# Substitutions in a nanobody against FlgN

The target was the flagellar biosynthesis protein FlgN from Clostridium.

Target sequence: MVEELKKILIEEERELKGLLDLLDKQYELTIKKEIYALESIVEDIISKNKDVAETEVKRRKLLGNNSISDVVINSQDKELDEIYRRIQKLLNEIKLQKDTNEILIKQQLSFTNKILSLINPKRNVTTYNSYGNIKR

Starting nanobody, numbered sequentially along its chain: QVQLVESGGGLVRPGGSLRLSCAASGSDFILYAMGWYRQAPGKQRELVARIGFFGITAYADSVKGRFTISRDNAKNAVYLQMNSLKPEDTAVYYCNARGLNTPSDDYWGQGTQVTVSS

All structures and binding changes described here were predicted by computation, not observed in experiments.

## CDR1, CDR2 and the surface around target Glu39

The first design gave the binder tyrosine in place of Asp28, asparagine in place of Gly55 and isoleucine in place of Thr57, and left its predicted hold looser. In the starting parent, Asp28 formed a salt bridge with target Lys106, the Gly55 backbone hydrogen-bonded to target Glu39, and Thr57 grazed target Asn129. The variant could not be placed reliably on the target, and no single substitution could be blamed.

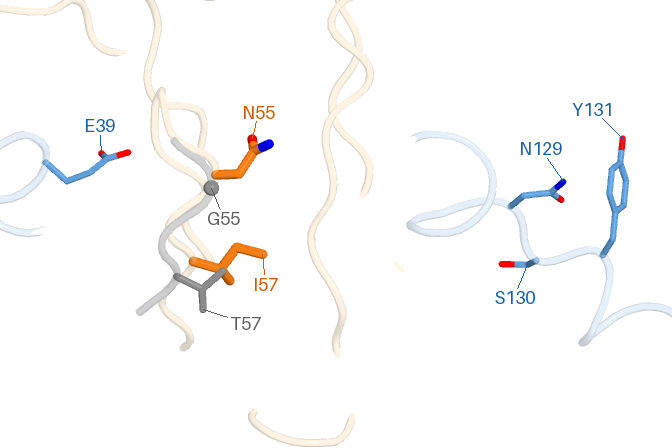
Asparagine in place of Gly55 and isoleucine in place of Thr57 near target Glu39 and Asn129, with old side chains gray, new ones orange and target residues blue. In every panel, a dashed line is a polar contact in that particular model; the text follows the consensus of the predictions, so the two can differ.

With asparagine in place of Phe54, the binder was predicted to grip less tightly than the parent. The phenylalanine had rested against target Ile35, Leu38, Glu39 and Leu109, a largely hydrophobic patch. No dependable binding geometry emerged for the variant, but a small polar amide would probably cover that patch poorly.

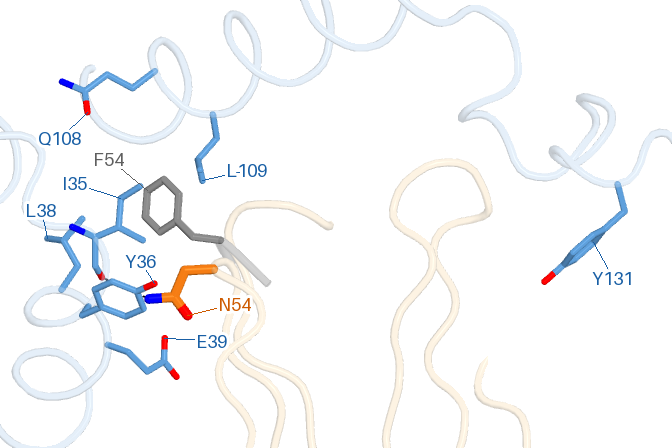
Asparagine in place of Phe54, with target Ile35, Leu38, Glu39 and Leu109.

When the binder took on histidine in place of Gly52, the result was a predicted loss of binding. The glycine had only brushed target Glu39, and the variant's position was uncertain. There may have been too little room for a ring.

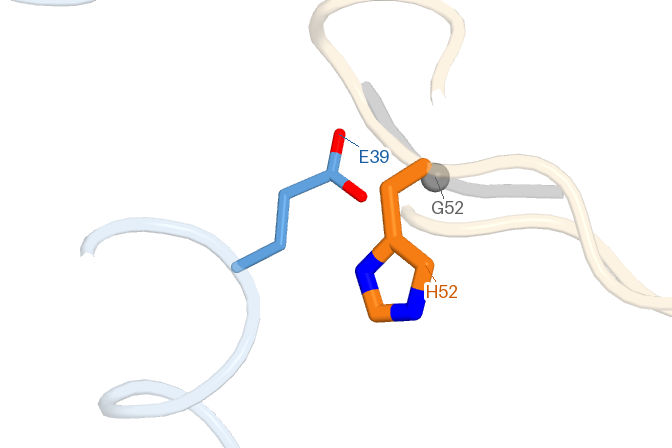
Histidine in place of Gly52, beside target Glu39.

As for histidine in place of binder Gly55, computed binding was essentially unaffected. The backbone hydrogen bond to target Glu39 gave way to glancing contacts with target Glu39 and Asn113. The site apparently tolerated a side chain without profiting from it, and the starting sequence remained the parent.

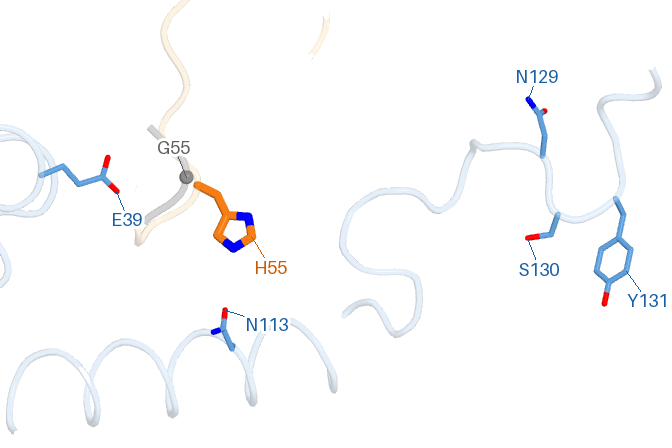
Histidine in place of Gly55, with target Glu39 and Asn113.

The design with tyrosine in place of binder Phe54 outperformed the parent in predicted binding. It kept the ring's contacts and the backbone bond to target Glu39, and added a hydrogen bond to target Gln108. Elsewhere, binder Asp28, Leu31 and Ile56 gained packing against target Lys106, Ile105 and Ile134, respectively. Tyrosine probably suited the site because its hydroxyl reached a polar partner while its ring still covered the hydrophobic patch. This design became the parent.

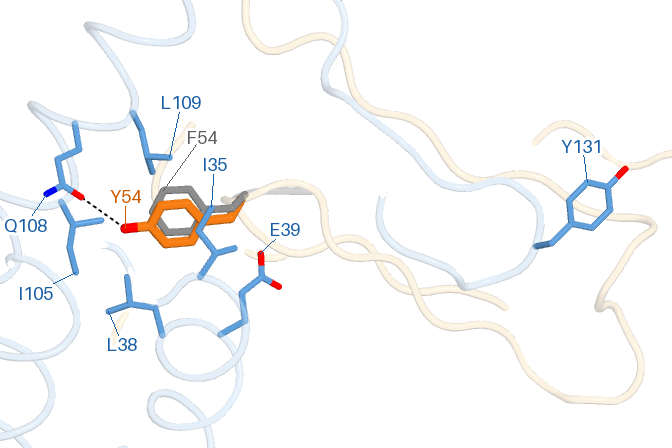
Tyrosine in place of Phe54, with target Ile35, Leu38, Gln108 and Leu109.

## CDR3 and the surface around target Gln26

Isoleucine in place of Leu100 and tyrosine in place of Asn101 left the binder's modelled hold far tighter. Leu100 had lain against target Glu102 and Ile105, whereas Ile100 met target Val42. Tyr101 preserved the asparagine's hydrogen bond to target Gln26, backbone bond to target Asn49 and contact with target Ile45, while adding packing against target Leu23, Gln26, Lys98 and Glu102.

The binder shifted, bringing its Phe53 onto target Leu38 and breaking the salt bridge between its Arg98 and target Glu43. An aromatic ring that buried more surface without sacrificing hydrogen bonds was a plausible source of the gain, but neither substitution was tested alone. Both were carried forward.

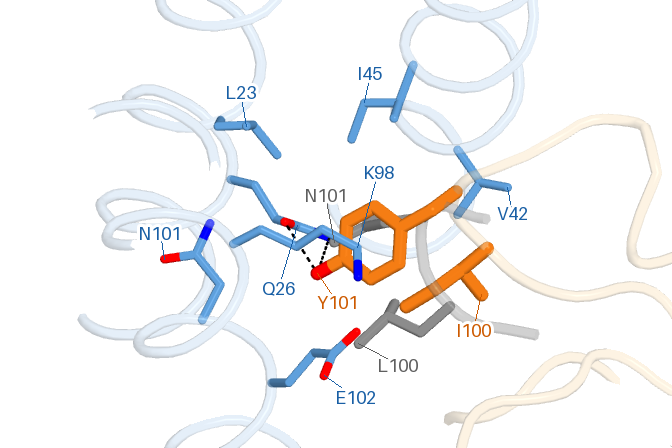
Isoleucine in place of Leu100 and tyrosine in place of binder Asn101, with target Leu23, Gln26, Val42 and Lys98.

## Loop contacts along the target helices

The binder bearing tryptophan in place of Ile30, valine in place of Leu31 and serine in place of Thr57 was predicted to grip far less tightly. In the parent, Ile30 leaned on target Lys106 and Leu109, Leu31 lay across target Glu102, Ile105 and Lys106, and Thr57 had no stable partner. The variant gave no trustworthy complex, so crowding at position 30 and lost reach at 31 were only possibilities.

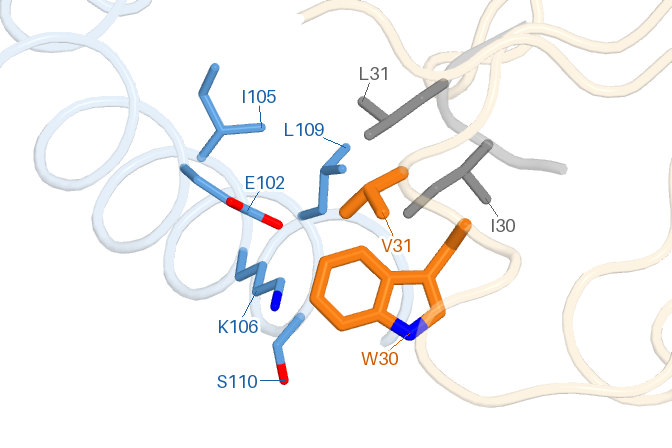
Tryptophan in place of Ile30 and valine in place of Leu31, with target Glu102, Ile105, Lys106 and Leu109.

Giving the binder valine in place of Ile56 brought no appreciable change in predicted binding. In a shifted complex, the shorter residue lost target Ile35 but kept its packing against target Tyr36 and Glu39 and its backbone bond to the latter. A smaller branched hydrophobe seemed sufficient, although the parent retained isoleucine.

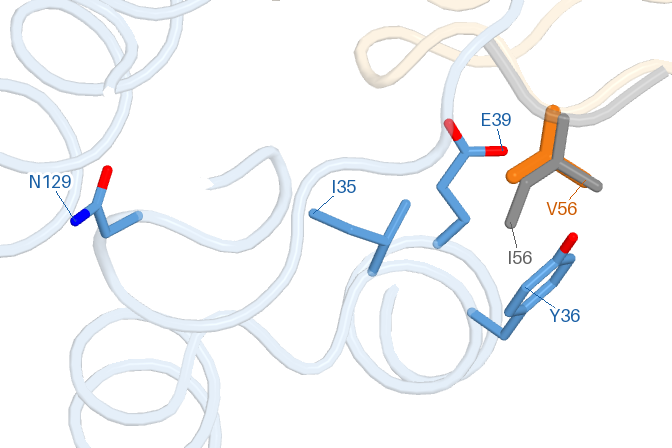
Valine in place of Ile56, with target Ile35, Tyr36 and Glu39.

With tryptophan in place of binder Tyr54, computed binding suffered greatly. Local contacts did not explain this, since tryptophan kept all of tyrosine's partners, even the hydrogen bond to target Gln108. The binder did move: its Leu31 lost target Ile105 and its Phe53 lost packing against target Leu38 and Glu39, although its Arg98 regained the salt bridge. The larger ring may have been accommodated at its neighbours' expense.

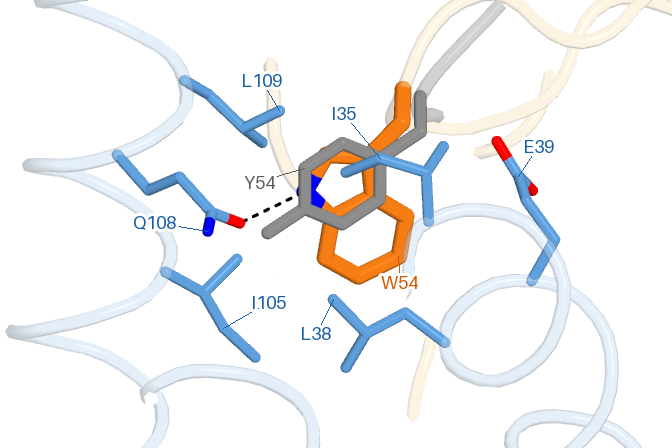
Tryptophan in place of Tyr54, with target Ile35, Leu38, Ile105 and Gln108.

A binder combining glutamine in place of Leu31, serine in place of Gly52 and tryptophan in place of Thr102 fell far short of the parent in predicted binding. Leu31 had supplied nonpolar packing around target Ile105, while Gly52 skimmed target Glu39 and Thr102 skimmed target Ile46 and Asn49. Added polarity or bulk could have been responsible, but no reliable structure emerged to distinguish them.

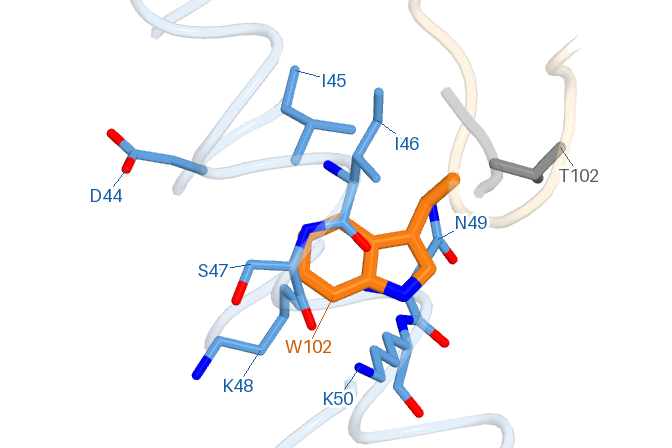
Tryptophan in place of Thr102, overlaid on the parent's pose, near target Ile46, Asn49 and Lys50.

For glutamine in place of binder Asp28, the prediction was roughly unchanged binding. The salt bridge to target Lys106 became a hydrogen bond, with packing there preserved, and a shift took binder Phe53 off target Leu38. The negative charge therefore appeared dispensable. The parent kept Asp28.

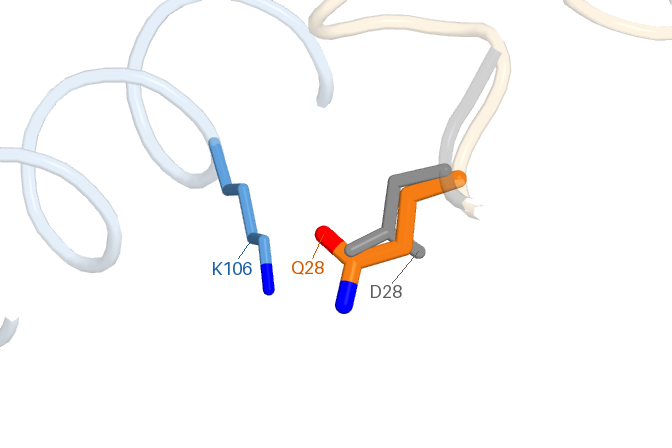
Glutamine in place of Asp28, beside target Lys106.

Isoleucine in place of Tyr59, tyrosine in place of Arg98 and aspartate in place of Pro103 left the binder's expected hold far looser. Tyr59 had made no lasting contact, Arg98 had lightly touched target Glu43 and Ile46, and Pro103 had nestled against target Ile46 and Lys50. Exchanging a rigid proline for a charge beside a hydrophobic residue might have been costly, but the variant's placement was unresolved and the effects could not be separated.

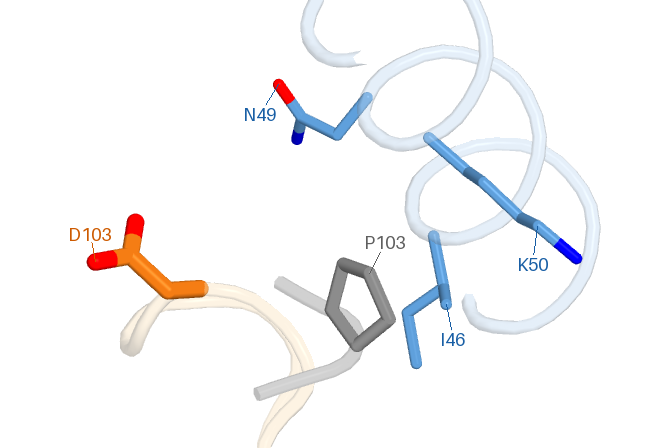
Aspartate in place of Pro103, overlaid on the parent's pose, near target Ile46, Asn49 and Lys50.

## The aromatic positions and their neighbours

The binder with tryptophan in place of Tyr54 and asparagine in place of Tyr101 was modelled as gripping far less tightly. In the shifted complex, Trp54 lacked the hydrogen bond to target Gln108. Binder Asn101 kept its hydrogen bonds but lacked tyrosine's packing against target Leu23, Gln26 and Glu102. Because Trp54 alone had already caused a large predicted loss, this design did not isolate the value of Tyr101.

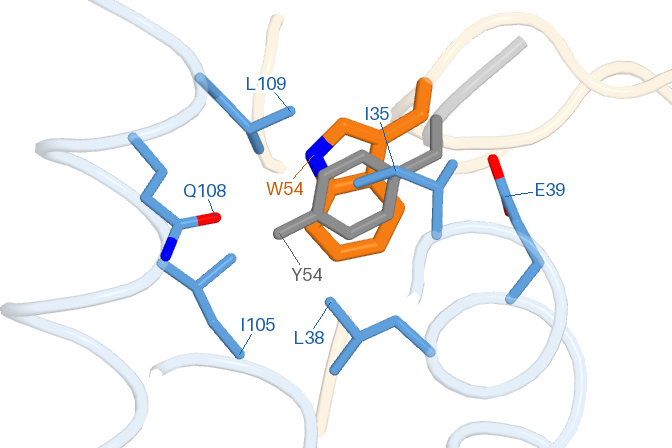
Tryptophan in place of Tyr54, with target Leu38, Glu39, Gln108 and Leu109.

When the binder took on leucine in place of Met34, tyrosine in place of Phe53 and serine in place of Thr102, predicted binding improved. Tyr53 kept the ring's contacts with target Leu38, Glu39, Val42 and Ile105 and added a hydrogen bond to the backbone of target Leu38. Position 34 still had no steady partner, and Ser102 only grazed target Ile46. The binder shifted, and its Asp28 and Ile30 let go of target Lys106. The new hydrogen bond offered a reasonable explanation, though the credit belonged to the set, and all three substitutions entered the parent.

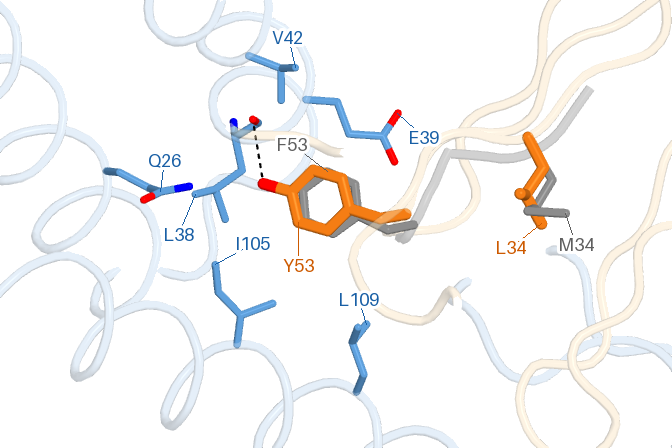
Tyrosine in place of Phe53 and leucine in place of Met34, with target Leu38, Glu39, Val42 and Ile105.

As for isoleucine in place of binder Tyr54 together with lysine in place of Ile56, computed binding suffered heavily. Ile54 lost contact with target Leu38, Ile105 and Leu109 and the hydrogen bond to target Gln108. Lys56 still lay against target Glu39, but lost the backbone bond and the packing against target Ile35 and Tyr36. Binder Pro103 also lost its contacts, while Asp28 and Ile30 returned to target Lys106. The recovered contacts apparently could not make up for the uncovered hydrophobic surface.

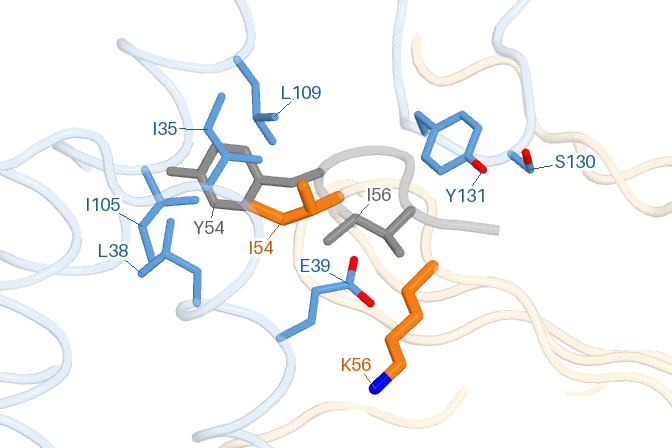
Isoleucine in place of Tyr54 and lysine in place of Ile56, with target Ile35, Leu38, Glu39 and Leu109.

## The whole interface

The best design carried Leu34, Tyr53, Tyr54, Ile100, Tyr101 and Ser102. Its interface was modelled with confidence, and its predicted binding was far better than that of the starting nanobody.

Final sequence: QVQLVESGGGLVRPGGSLRLSCAASGSDFILYALGWYRQAPGKQRELVARIGYYGITAYADSVKGRFTISRDNAKNAVYLQMNSLKPEDTAVYYCNARGIYSPSDDYWGQGTQVTVSS

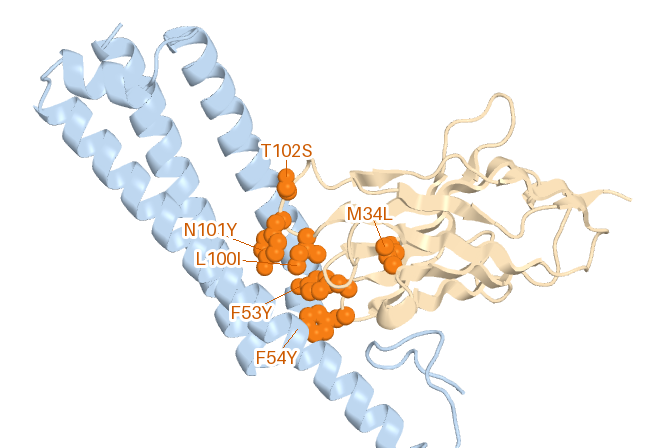
The final complex, with the target pale blue, the binder pale orange and side chains that differ from the start as orange spheres.

The predictions favored a binder that laid aromatic rings on the target's helices and hydrogen-bonded to nearby polar groups. The clearest case was binder position 54, where tyrosine covered the patch around target Leu38 and Leu109 and reached target Gln108. Tyrosines at 53, beside the target's Leu38 backbone, and at 101, beside target Leu23 and Gln26, fitted the same pattern, though each arrived with other substitutions. Nonpolar support came from binder Leu31, Ile100, Pro103 and isoleucine or valine at 56, while the CDR2 backbone engaged target Glu39.

The predictions disfavored asparagine or tryptophan at binder position 54 and histidine at 52. Less specifically, they disfavored combinations that replaced Leu31 or Pro103, or that removed the ring at 54 while putting a charge at 56. Salt bridges to target Glu43 and Lys106 appeared expendable, since each was lost in a design whose predicted binding improved.